The surface covered by this binder was a patch of helices, strands and connecting loops on ribosomal RNA large subunit methyltransferase H from Bacteroidota. The binder was a nanobody of 119 residues. Every structure and outcome I describe was computed, and none was measured.

The target sequence was: MKVVFLVTGKDAEQWITVGVEKYSGRIGKYVPFEYVVIPEVRQKKTINDAAVVKEKEGVALLNRIQDSDYLVLLDQRGNKHTSESFAEWFQGMMNRSLKRCVFVAGGAWGFSEKVYQRANFMLSLSDMTFNHQVIRIMFLEQLYRALTILRGEPYHHE

The starting nanobody was: EVQLVESGGGVVQPGGSLRLSCAASGFSIEGFILYWYRQAAGIERELIASIMDGRPPYYVDSVKGRFTISRDNSENTMYLQMNSLRAEDTGLYYCAAKDLNSDDGYTYWGQGTLVTVSS

Co-folded model of the target and the binder:
Amino acid sequence: MKVVFLVTGKDAEQWITVGVEKYSGRIGKYVPFEYVVIPEVRQKKTINDAAVVKEKEGVALLNRIQDSDYLVLLDQRGNKHTSESFAEWFQGMMNRSLKRCVFVAGGAWGFSEKVYQRANFMLSLSDMTFNHQVIRIMFLEQLYRALTILRGEPYHHE
Amino acid sequence: EVQLVESGGGVVQPGGSLRLSCAASGFSIEGFILYWYRQAAGIERELIASIMDGRPPYYVDSVKGRFTISRDNSENTMYLQMNSLRAEDTGLYYCAAKDLNSDDGYTYWGQGTLVTVSS
């Protein structure tokens, strides 16, 4: 199973980029892995059309999704896990003979309705609200942690 | 068994109002994305409204300001209040429920309720 992490936007702070590269490299030692940045949609006319930006971002995202993909949205309304239960869930995904499991972190405006309609699962990393760029590192660190749990490696404690 | 049952359809004059209900059984609607779809004769089923907890409802442009989607988790029921009805609102109305907190992201469908807007 290939794991793909899709994110919307480009202007990540440098420390975010370094962190993403670090954990992506670690994850890539365990599973086939790809990190994809979808370019930010720019509104040139007027400032206040969040619905238009959200819809255009949704189209760009879905153009990267294959019909057979298992699509997981990072959304605070989604299913919550401990690190151990997330590892068990991820093992369950690997056991399903999926070609690609695609995780998506949305932009500042969230997901379009068509993205929710296509999605297979929602994952919540926390009940707390976090910056959308910080979420990228949080997800990758938790995915790495899950992989170390499944391999019995000394990263996760308790 | 999981079941969705629509009710409240009927015949109404242009400018009139109807309230559709979608009663769920065999599961709790809490945490689901809930939808209303409309199908006119010879046309593909179209999404007209959706609702998810913690998020503003979605409406297609043709029904904005006229239709209101709502949910009552304690009654395990979704509603569609339809005001200022027009002839083009005639069709079969389906409710649907999608669970993004289970492994498969399945969409469950009702059988539909007919709305006819005619003078």

Numbering runs sequentially along each chain, without an antibody scheme. Each step made one swap in the parent sequence, meaning the best binder so far.

We began with R55→G in CDR2. The arginine formed a salt bridge with target E113, hydrogen-bonded to the F111 backbone and lay against Y116 and R77, close to the positive charges of R77 and K54. In the model, the swap appeared to leave the nanobody worse at binding. No reliable bound structure emerged, but the lost attractions probably outweighed any relief from repulsion.

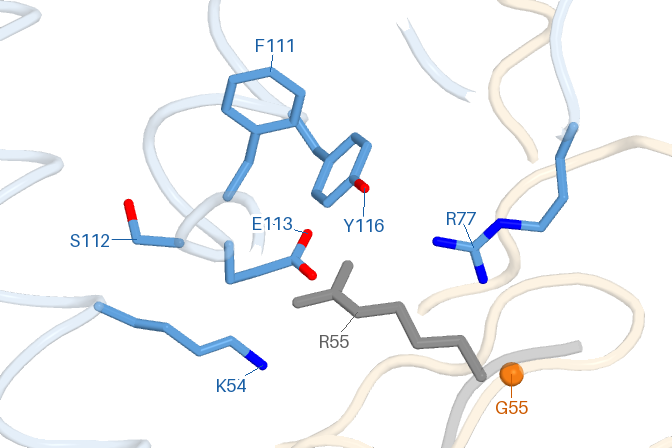
R55→G, with the old side chain in gray, the new in orange, and target K54, R77, F111, S112, E113 and Y116 in blue. Throughout, dashed lines are the polar contacts of just the one model drawn; only those that persist from model to model count as bonds in the text.

Next came Y35→W in CDR1, where tyrosine rested against target Q117. The predicted effect on binding, judged against the parent sequence, was an improvement. Tryptophan kept that contact, reached target Y116 and hydrogen-bonded to E113. Its broader ring and NH donor plausibly suited this helix, even though binder D104 lost its salt bridge to target R96. W35 was carried forward.

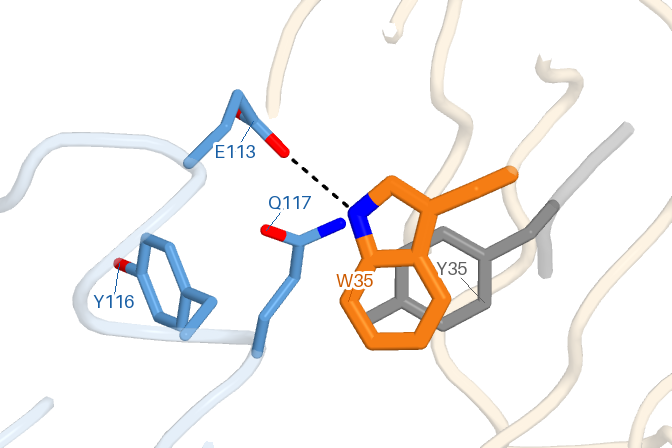
Y35→W beside target E113, Y116 and Q117.

M52→Y replaced a CDR2 methionine lying against target R77 and Y116. Honestly, in the prediction this looked like a long step backward. Tyrosine touched both residues and target M122 too, so the contacts alone did not explain it. Perhaps a rigid, polar-tipped ring fitted less comfortably than a flexible chain.

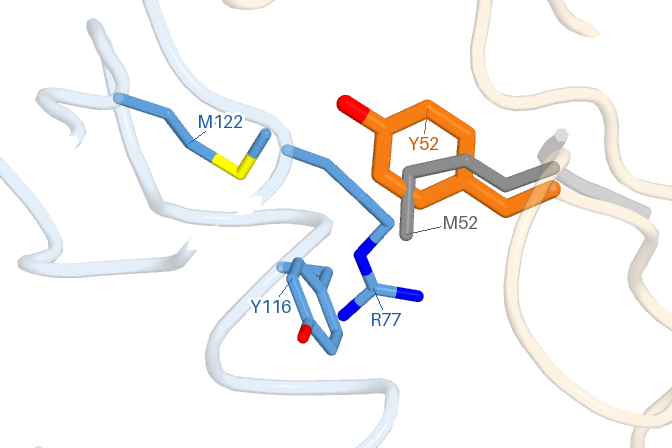
M52→Y with target R77, Y116 and M122.

The binder was then changed by I33→H, at a CDR1 isoleucine that leaned on target Y116. What followed for predicted binding was severe impairment. The complex could not be modelled with confidence, so I can only infer that a polar ring was a poor substitute for branched hydrocarbon.

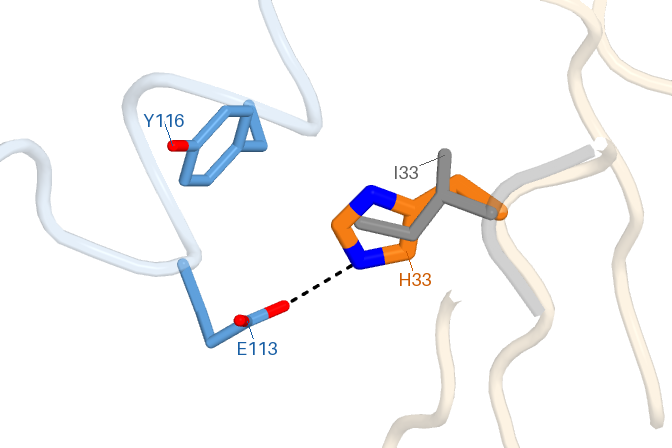
I33→H near target E113 and Y116.

I33→L offered target Y116 an isomer of that same isoleucine. The model flagged a possible affinity loss. Leucine still met Y116, but binder W35 no longer did, suggesting that the position of the branch mattered for how these neighbours packed together. Isoleucine stayed.

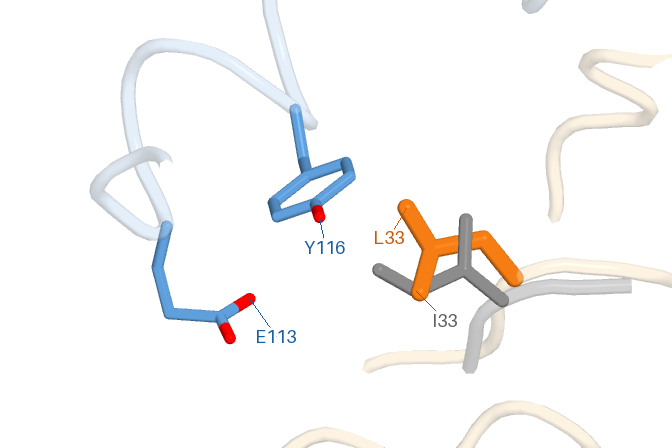
I33→L near target E113 and Y116.

In CDR3, N101→H replaced an asparagine that sat against target N79 and hydrogen-bonded with it through both side chain and backbone. Introducing histidine was predicted to raise binding. It retained the packing and its own backbone bond to N79, while touching target G78 and hydrogen-bonding to the R77 backbone. The ring seemed to engage more of that loop, and H101 joined W35 in the parent sequence.

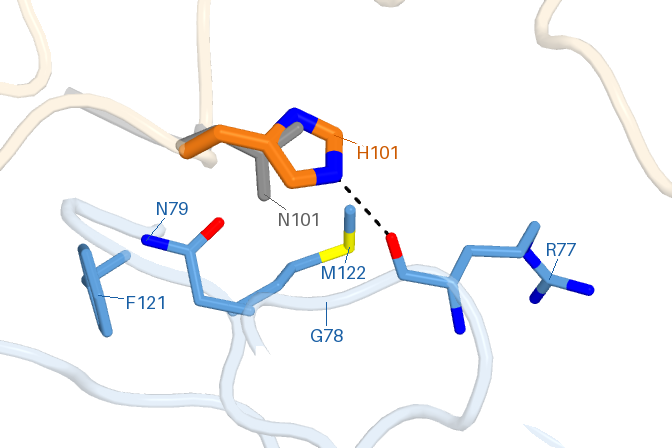
N101→H with target R77, G78, N79, F121 and M122.

R55→H returned to the arginine that paired with target E113 and lay along R77 and Y116. In the model, this appeared to leave the nanobody far worse at binding. Histidine touched and hydrogen-bonded to R77 alone. Binder W35 also lost contact with target Y116, and binder G54 lost its backbone bond to R77. Histidine probably lacked the reach and charge to hold E113.

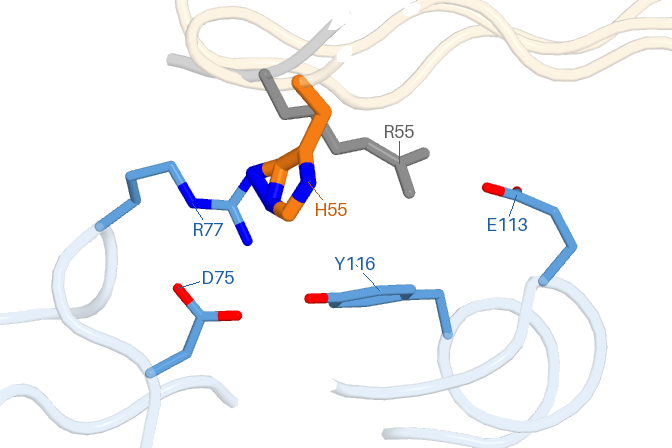
R55→H among target D75, R77, E113 and Y116.

R55→W put a larger ring in place of that same salt-bridging arginine. Against the parent sequence, the computed effect was a large reduction in binding. Tryptophan touched only target R77, while binder M52 lost target Y116 and the G54 backbone bond disappeared again. Both rings apparently disturbed their neighbours as well as giving up the charge pair.

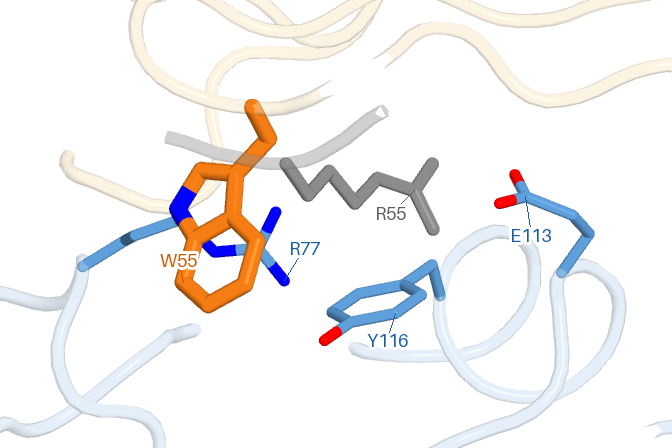
R55→W with target R77, E113 and Y116.

L100→A shortened a CDR3 leucine that nestled against target A119, N120, F121 and M122 and shared a backbone hydrogen bond with M122. Frankly, the modelled mutant looked like a major setback. There was no trustworthy structure to inspect, but a methyl group was presumably too small to cover that stretch.

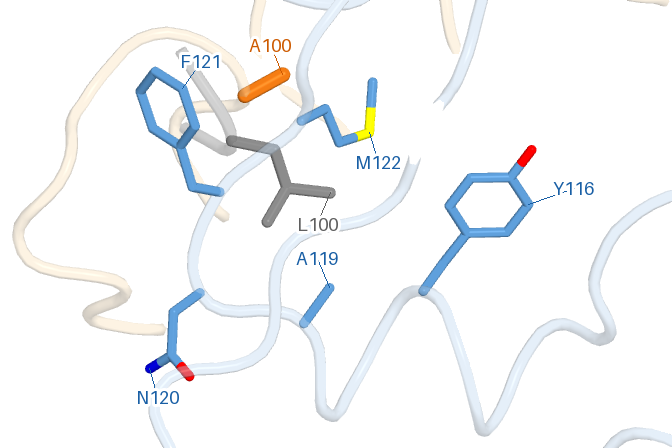
L100→A beside target Y116 and A119 through M122.

The next step, L100→R, put a long, charged chain where leucine had covered target A119 through M122. What followed in the prediction was sharply impaired binding. Arginine touched only target R77 and M122, without the backbone bond, and binder H101 lost its hold on target R77 and G78. A positive charge beside R77 was likely a poor trade for snug nonpolar packing.

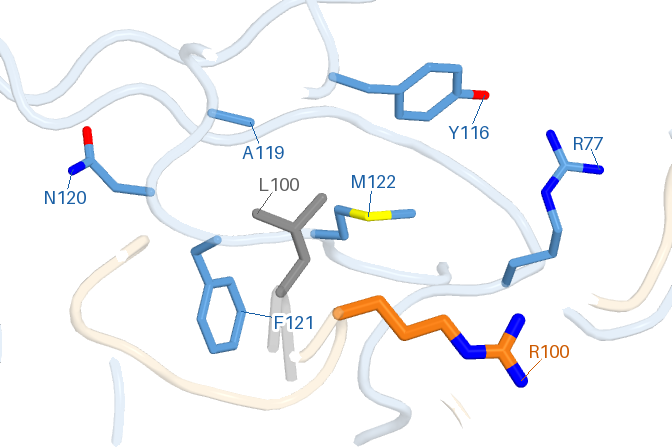
L100→R with target R77, Y116 and A119 through M122.

M52→V shortened the methionine, which by now touched target R77, Y116 and M122. The prediction flagged a possible affinity loss, and a large one. The binder's placement was too uncertain to read contacts from, though valine may simply have been unable to span those residues.

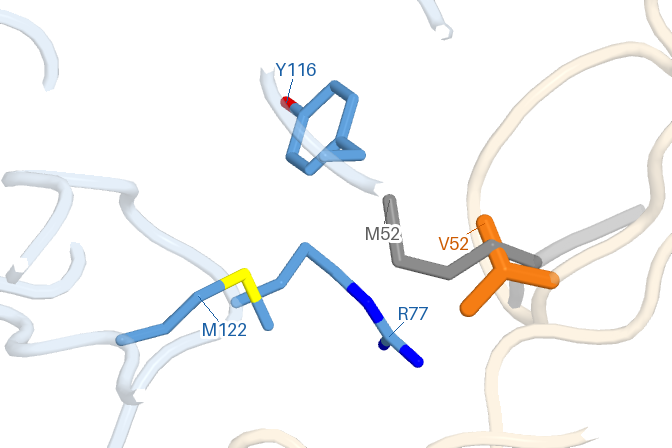
M52→V facing target R77, Y116 and M122.

M52→F placed a plain aromatic ring where methionine met those same target residues. Introducing it was expected to lower binding. Phenylalanine preserved the contacts, but binder R55 now sat near the like charge of target R77, as it had with tyrosine. Nonpolar bulk seemed insufficient without methionine's flexibility.

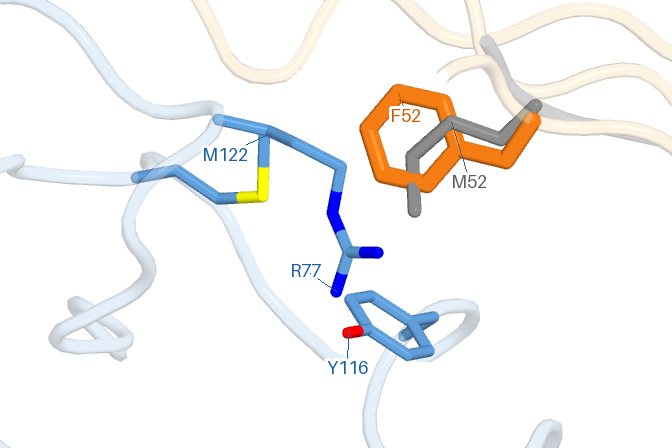
M52→F facing target R77, Y116 and M122.

L100→V tried a smaller branched residue at leucine's contact with target A119 through M122. In the model, it appeared to leave binding weaker. Valine reached only M122 and lost the backbone bond there, while binder H101 lost its backbone bond to target N79. Binder K98 and D104 gained contacts, but leucine's size and shape apparently seated the loop better.

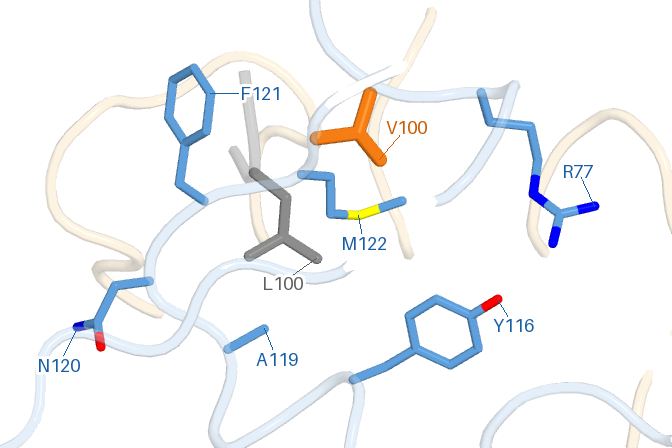
L100→V with target R77, Y116 and A119 through M122.

S102→D changed a CDR3 serine that only grazed target Y70, N120 and F121. The predicted effect, relative to the parent sequence, was a reduction in binding. Aspartate brushed N120 and F121, and binder D104 even regained its salt bridge with target R96. The contacts left this result unexplained, and serine stayed.

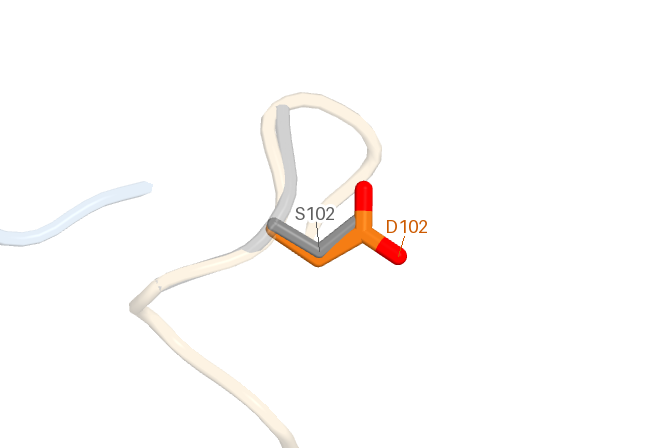
S102→D, with no target residue near enough to be drawn.

D103→P replaced a CDR3 aspartate that hydrogen-bonded to target W89, touched M93, and bonded through its backbone to Y70 and R96. Honestly, this mutant looked like an improvement in the model. Proline kept the backbone bonds and gave up W89 and M93, while binder D104 regained its salt bridge with target R96. Proline may have stiffened the loop, or removed a charge competing with D104. It entered the parent sequence.

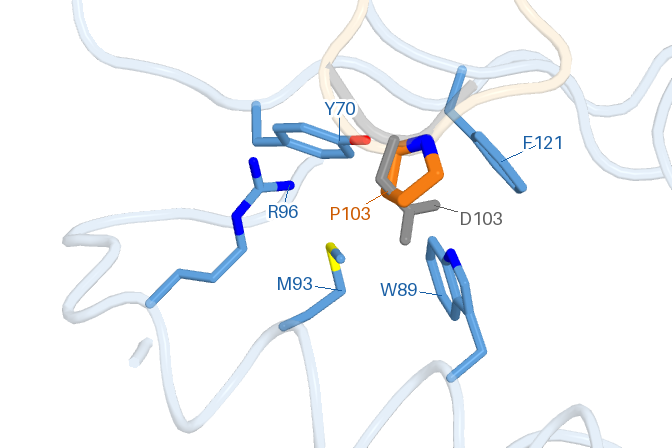
D103→P among target Y70, W89, M93, R96 and F121.

The binder was changed by M52→E, putting an acid where methionine touched target R77, Y116 and M122. What followed for computed binding was heavy impairment. Glutamate made a salt bridge with R77 but abandoned Y116 and M122, and binder D104 lost its bridge to target R96. The new charge pair probably could not repay the lost nonpolar packing, and methionine stayed.

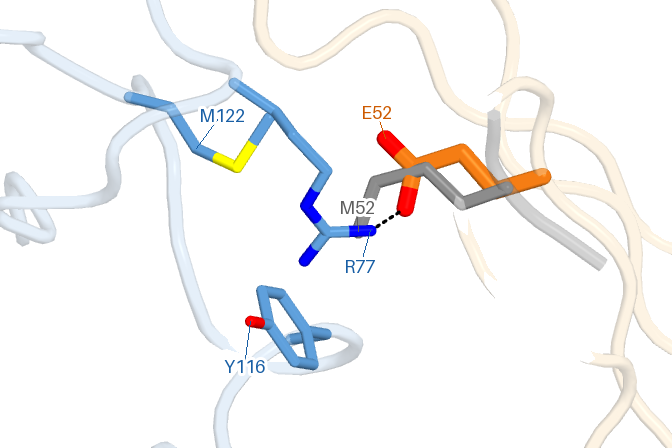
M52→E facing target R77, Y116 and M122.

The best design overall carried Y35→W, N101→H and D103→P. It was predicted to bind far better than the starting nanobody, with a confidently modelled interface.

Its sequence was: EVQLVESGGGVVQPGGSLRLSCAASGFSIEGFILWWYRQAAGIERELIASIMDGRPPYYVDSVKGRFTISRDNSENTMYLQMNSLRAEDTGLYYCAAKDLHSPDGYTYWGQGTLVTVSS

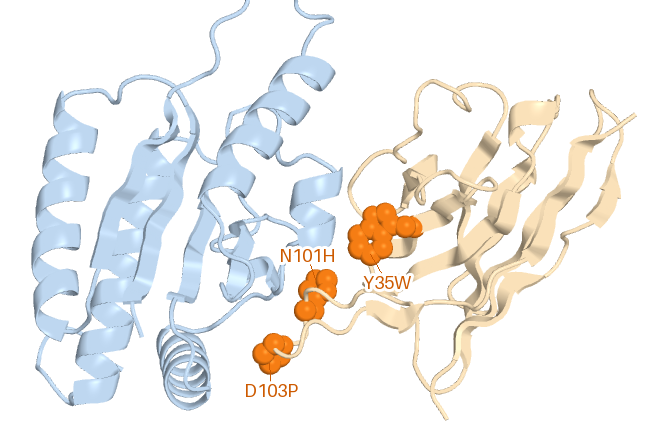
The whole final complex, with the target in pale blue, the binder in pale orange and the side chains that differ from the start as orange spheres.

So what did this target want? Around its E113, Y116 and Q117, the predictions favored a binder with isoleucine at 33, tryptophan at 35, flexible nonpolar methionine at 52, and arginine at 55 to pair with E113. Binder Y37, L47, S50, Y58 and K98 also contacted this helix but were never varied. In CDR3, the predictions favored leucine at 100 against target A119 through M122, histidine at 101 along target R77 through N79, and proline at 103 beside the salt-bridging D104.

They disfavored glycine or rings at binder position 55, leucine or histidine at 33, rings at 52, shorter or charged chains at 52 and 100, and aspartate at 102. Above all, they argued against giving up well-fitted nonpolar packing to gain a salt bridge.